The target is a DUF6527 family protein from Bacteroidota, possibly just one domain of it. Its binding site combines β-strands with neighboring loops and offers aromatic, aliphatic and charged side chains to the binder, a 116-residue nanobody.

Target sequence: MMKFKHVFMTEIPQDPEQGILYVSIQYKVVVHLCACGCKNKVVTRLSPKDWELTFDGNGITLYPSIGNWNFKCQSHYWVKNNSIIDINDKPKVEKRKKKNFFSFFKLF

Starting nanobody: EVQLVESGGGLVQAGGSLRLSCAASGSISSIFESGWYRQAPGKQRVVVASITSKGTTRYSNSVKGRFTISRDNAKNTVYLQMNSLKPEDTAVYYCWLLTGNNSLYWGQGTQVTVSS

This is the structural model for those sequences.
């Protein structure tokens, strides 16, 4: 699980660093470089219709997830308490039929 | 402890329609977001659609205007209505579910095959 740093500031750098969430309350945006490492800039607008920012004194949460589906990488992740949760990561797909298929062949 | 059960896949002719369902069982906290991915043979898994707890929907460009994602919170079920199906829509479709307590669940997948 990847973790970004965050910085509150008014003027977001034109050349942001990887691994940093740049938060501008005045301009109502959060900017970062895509968590996949493709270096595309991701801008999340803060509004009732777009993204909600929650800051609990320790970390930044953005709701809903960030879907970079116009990027070649097609990254999709949720930012919770500065951690990146990759939604396109499929950790729990079971291949029981494949294993049972091989076991079945052994019985023949 | 949460299981996702997909249904509604199958074989359909091009131009036809299918409705996929993804029912969540077990004890579920609040659902932040859910949606669908698909994986065609030999290809990378790609997004199809997502829906938030507030009902905001997002679609990939390849399905926009043809597919509709919806959810029934009382039944903990997510639907994908697929209209005007094309052979390029042939894939295994996977549902996913992100809860407010940082848990991500995936379904086992349901096959959709669109013949020309």

Everything said here about structures and binding comes from computational prediction, not measurement. Residues are numbered sequentially along each chain, without an antibody scheme. Mutated residues are always the binder's, and the partners they touch are the target's. Each mutant is compared with the working design, the best so far.

Q: In CDR3, N102 lies against target K80 and I85. What does N102->D do?

A: It is predicted to be helpful, and the mutant becomes the working design. The pose shifts, and D102 keeps K80 but leaves I85. A negative charge near the lysine may explain the gain, although no salt bridge appears in this pose.

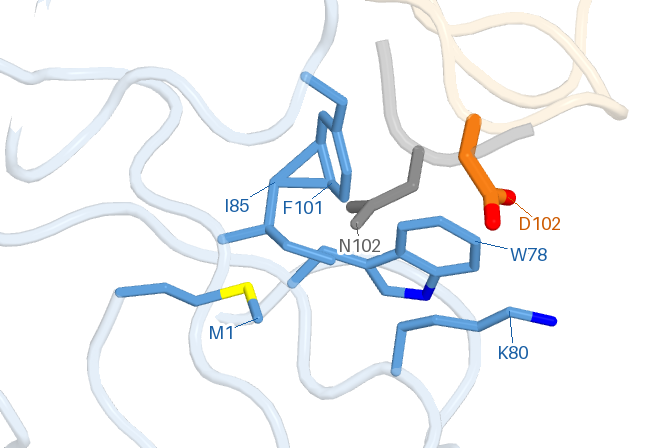
N102->D near target W78, K80 and I85, with the old side chain gray, the new one orange and target residues blue. These views use one predicted model apiece and draw its polar contacts as dashes; some don't hold up in repeat predictions, and the text doesn't count them.

Q: F32 in CDR1 rests on target Y63 and W78, and both its backbone and S53 in CDR2 hydrogen-bond to Y63. How does F32->E + S53->D fare?

A: The pair is computed to be strongly favorable and is carried forward. In a shifted pose, E32 touches W78 and forms a salt bridge with K80, while D53 bonds to Y63. Binder E33 gains a hydrogen bond to W78, and binder Y37 one to W69. Better charge pairing probably contributes, but neither mutation is tested alone.

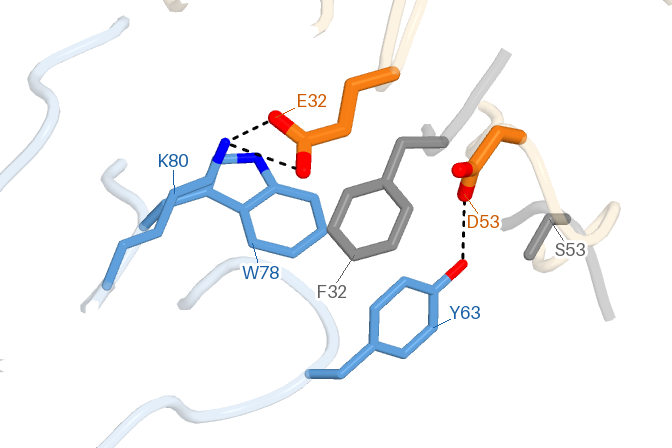
F32->E + S53->D with target Y63, W78 and K80.

Q: E33 in CDR1 hydrogen-bonds to target S65, H76 and W78. T52 and K54 in CDR2 engage Y63, and D102 now forms a salt bridge with K80. What follows from E33->Y + T52->V + K54->M + D102->L?

A: This set is predicted to be very harmful. No reliable binding arrangement emerges, so the new contacts are unknown. Replacing so much polar chemistry with hydrophobic groups plausibly dismantles the bonding network.

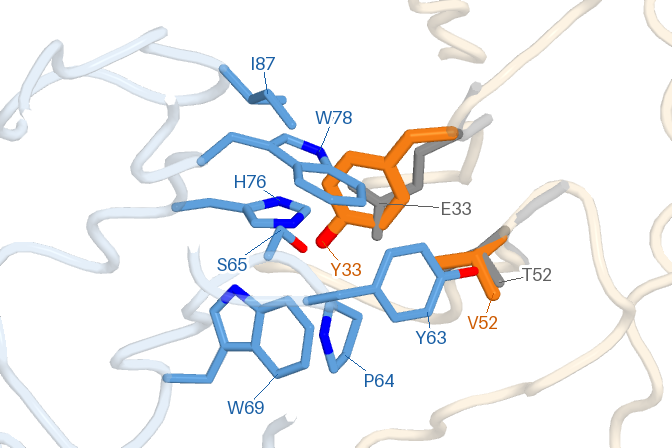
E33->Y and T52->V laid onto the earlier pose, near target Y63, S65, H76 and W78.

Q: In CDR2, S50 grazes target W69, while R58 lies along P64 and W69 and bonds to S65. With E33 and K54 placed as before, what about E33->R + S50->A + K54->N + R58->K?

A: The outcome is computed to be highly unfavorable, and the binder's placement is uncertain. Charge reversal at position 33 is a reasonable suspect, though the other mutations may share the blame.

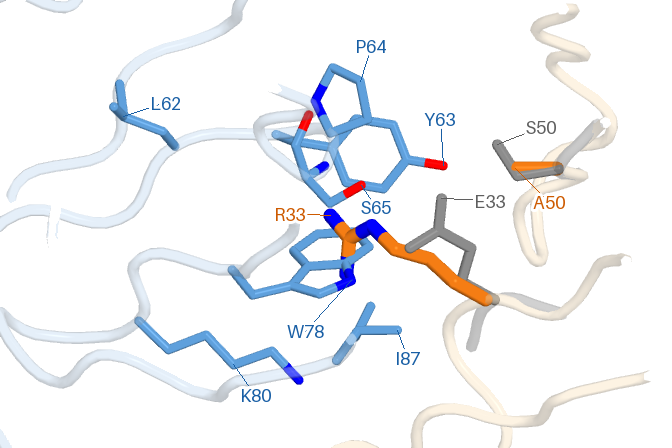
E33->R and S50->A laid onto the earlier pose, near target Y63, P64, S65 and W78.

Q: K54 touches target Y63 and bonds to it through the backbone, while S103 in CDR3 has no lasting partner. Does K54->R + S103->A matter?

A: It is predicted to be harmless but no improvement, so the working design stays. R54 keeps Y63 and adds a salt bridge to target E52, A103 remains free, and binder Y37 loses N88. An extra salt bridge need not bring a net gain.

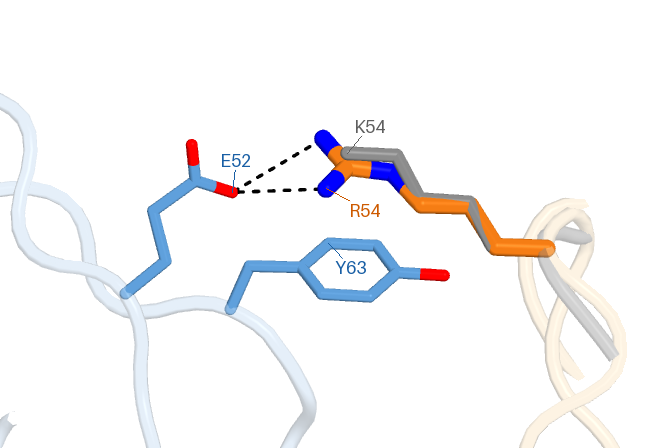
K54->R beside target E52 and Y63, with the old binder laid onto the new pose.

Q: T56 in CDR2 only brushes target Y63, and G100 in CDR3, like S103, has no stable contact. With K54 still on Y63, how does K54->R + T56->I + G100->D + S103->A compare?

A: The combination is computed to be favorable, and all four mutations enter the working design. R54 again reaches target E52, I56 settles against Y63, and binder W106 gains a bond to the I87 backbone. D100 and A103 find no regular partner. The previous mutant points to T56->I or G100->D as the difference. Hydrophobic contact with the tyrosine ring is the more visible explanation, but the two are not separated.

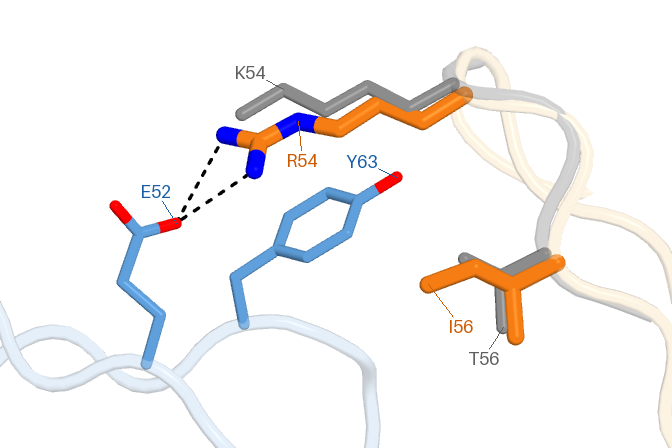
K54->R and T56->I with target E52 and Y63.

Q: E33 bonds to target S65, H76 and W78, and R54 to E52 and Y63. In CDR3, L98 sits against W78, I85 and I87, and Y105 skims P91. What is the effect of E33->D + R54->I + L98->F + Y105->L?

A: A very harmful effect is predicted. The pose moves, the shorter D33 misses H76, I54 gives up the salt bridge, and F98 trades I87 for K80. New contacts with target E94, including one from L105, apparently cannot offset these losses.

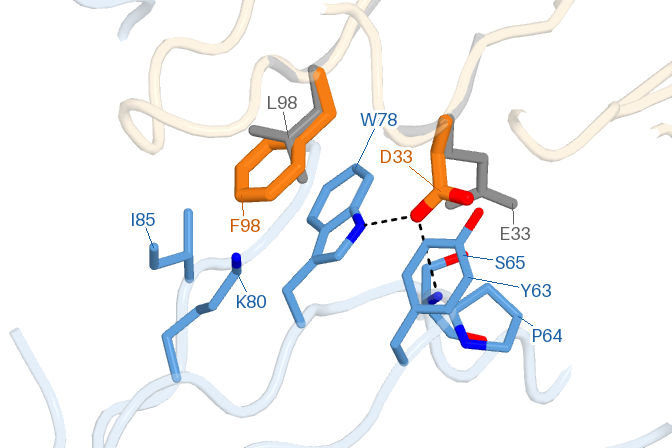
E33->D and L98->F near target S65, W78, K80 and I85, with the old binder laid onto the new pose.

Q: R58 contacts target P64 and W69 and hydrogen-bonds to the side chain and backbone of S65. What happens with R58->S?

A: It is computed to be unfavorable. S58 retains only W69, and binder Y37 loses its bond to that tryptophan. Serine probably lacks the reach to span this loop.

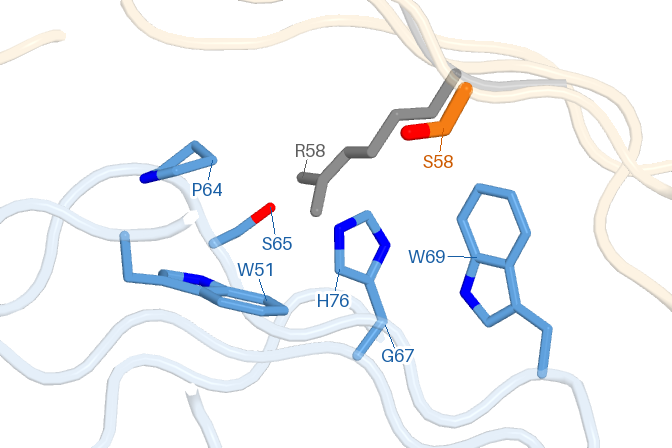
R58->S facing target P64, S65 and W69.

Q: D102 forms a salt bridge with target K80 and touches I85. How does the reversion D102->N turn out?

A: The swap is predicted to be neutral and is not kept. N102 hydrogen-bonds to K80 and still touches I85. The charge may matter less now that binder E32 also pairs with that lysine.

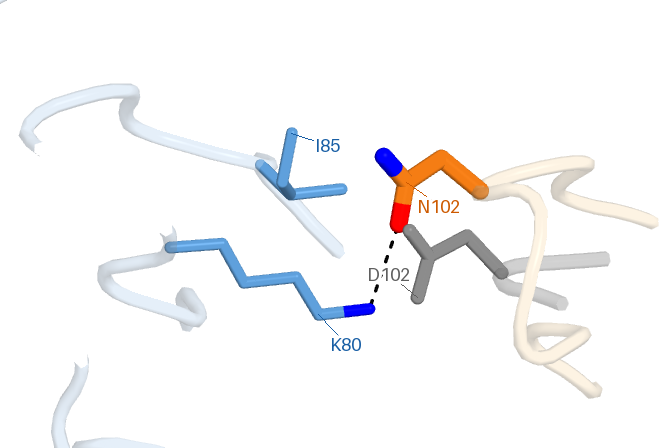
D102->N beside target K80 and I85.

Q: D53 bonds to target Y63, R54 to E52 and Y63, and R58 to S65, while L98 lies on W78, I85 and I87. What comes of D53->S + R54->S + R58->G + L98->V?

A: These mutations are computed to be strongly unfavorable, leaving no trustworthy model of the complex. Every side chain shrinks, which likely removes support from several parts of the site at once.

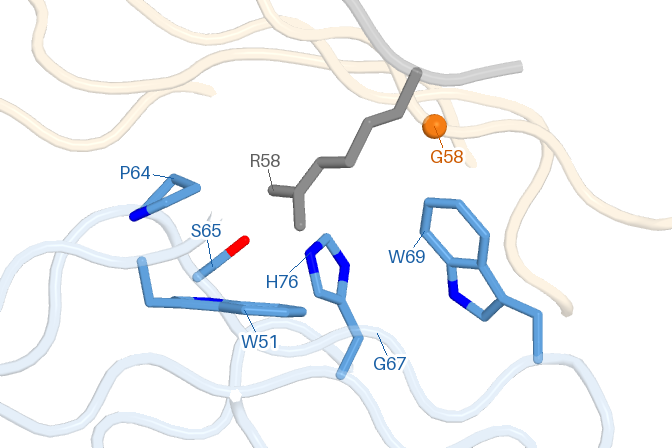
R58->G with target P64, S65 and W69.

Q: R58 spans target P64, S65 and W69, and L104 in CDR3 rests on I87 and D89. What does R58->Y + L104->Y do?

A: The pair is predicted to be very harmful. Y58 keeps only W69, Y104 exchanges I87 for P91, and binder E33 loses its bond to H76. The rings seem unable to replace either arginine's hydrogen bonds or leucine's fit.

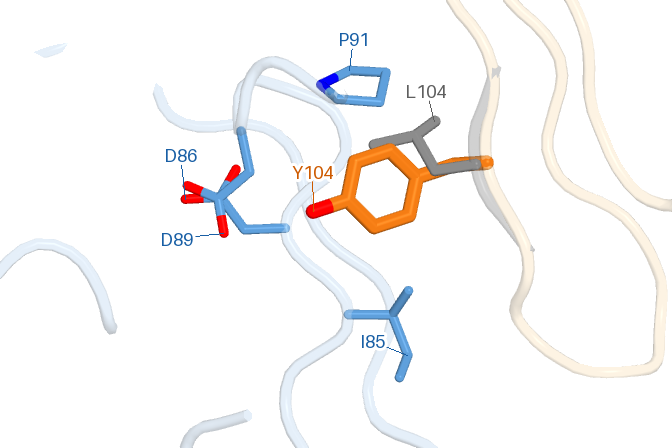
L104->Y near target D89 and P91, with the old binder laid onto the new pose.

Q: D53 hydrogen-bonds to target Y63, and L104 meets I87 and D89. How about D53->P + L104->Y?

A: The computed result is highly unfavorable. Proline, lacking a polar side chain, scarcely meets Y63, and Y104 retains I87 but not D89. The pose shifts and binder E33 separates from H76 and W78, which may account for much of the loss.

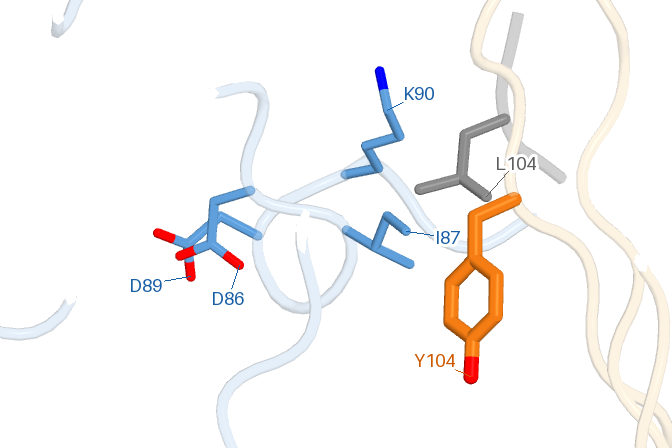
L104->Y among target D86, I87, D89 and K90.

Q: The carboxylate of E33 bonds to target S65, H76 and W78. What is the outcome of E33->Q?

A: This single mutation is predicted to be very harmful. Q33 keeps S65 and W78 but loses H76. Elsewhere, binder Y37 loses its bond to W69, R58 its bond to the S65 side chain, and L98 its contact with I87. Glutamine is about the same size, so the charged hydrogen-bond acceptor seems to be what organizes this region.

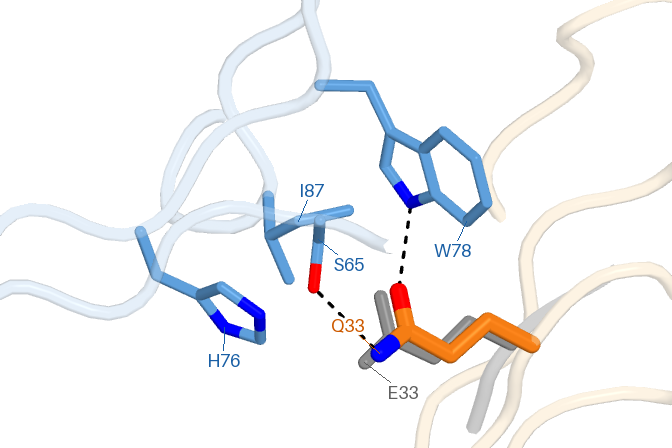
E33->Q with target S65, H76 and W78.

Q: E33 and L98 both touch target W78, with E33 also bonding to S65 and H76 and L98 reaching I85 and I87. How does E33->T + L98->Y fare?

A: It is computed to be strongly unfavorable. In an altered pose, T33 touches W78 without any of glutamate's hydrogen bonds, and Y98 bonds to K80 but leaves I87. Given the glutamine result, losing E33 could be explanation enough.

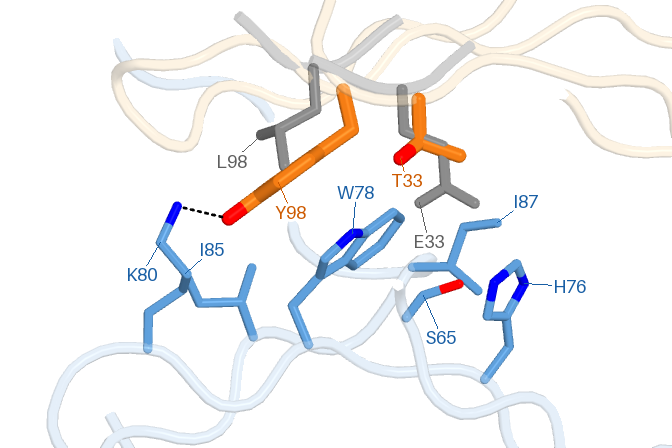
E33->T + L98->Y near target S65, H76, W78, K80 and I87.

Q: E32 touches target W78 and pairs with K80, and R58 holds P64, S65 and W69. Neither S34 in CDR1 nor A103 has a consistent partner. What about E32->I + S34->T + R58->Q + A103->D?

A: The set is predicted to be harmful. I32 keeps W78 without the salt bridge, Q58 only grazes S65 and W69, and T34 and D103 stay unengaged. The lost polar interactions probably outweigh a new backbone bond from binder D100 to K80.

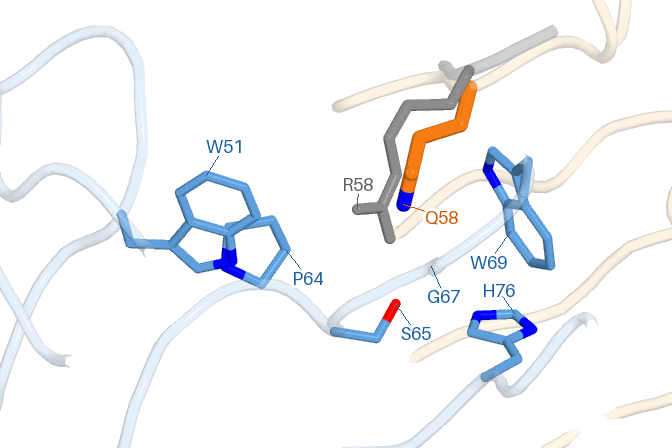
R58->Q facing target P64, S65 and W69.

Q: E32 engages target W78 and K80, and D53 bonds to Y63. What does E32->W + D53->Q do?

A: Together they are computed to be highly unfavorable. W32 moves onto Y63, Q53 bonds to it only through the backbone, and binder E33 loses H76 and W78. The shifted contacts resemble the starting ones, suggesting that the acidic pair helps hold the preferred pose.

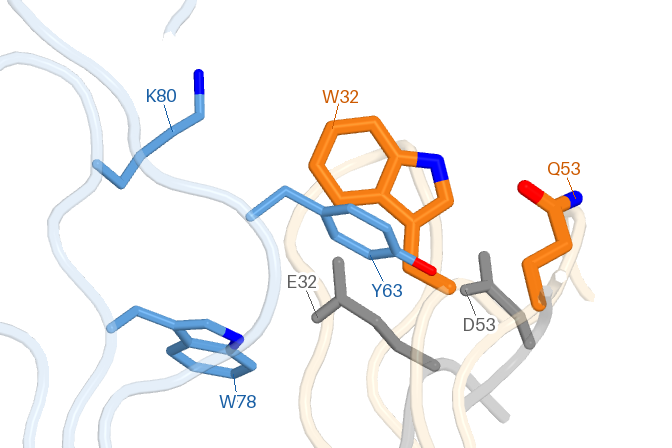
E32->W + D53->Q with target Y63, W78 and K80.

The best design overall is the sixth mutant, predicted to be far more favorable than the start and modelled with a confident interface. It carries F32->E + S53->D + K54->R + T56->I + G100->D + N102->D + S103->A.

Final nanobody: EVQLVESGGGLVQAGGSLRLSCAASGSISSIEESGWYRQAPGKQRVVVASITDRGITRYSNSVKGRFTISRDNAKNTVYLQMNSLKPEDTAVYYCWLLTDNDALYWGQGTQVTVSS

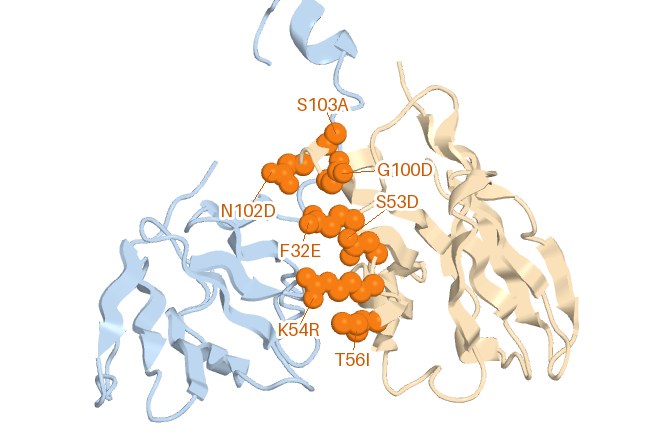
The final complex, with the target pale blue, the binder pale orange and side chains that differ from the start as orange spheres.

The predictions most clearly favor glutamate at binder position 33, bonding to target S65, H76 and W78, and arginine at 58, spanning P64, S65 and W69. They also favor acids at 32 and 53, facing K80 and Y63, although these are supported only together. Position 102 accepts aspartate or asparagine beside K80, position 54 accepts lysine or arginine, and isoleucine at 56 may help cover Y63.

Binder leucines 98 and 104 appear to suit the hydrophobic surface around target I87, alongside the unmutated W96 and W106. The predictions argue against neutralizing E33 or shortening R58 to serine. With less certainty, because these mutations come in groups, they also disfavor removing the acids at 32 and 53 or placing aromatic rings at 98 and 104.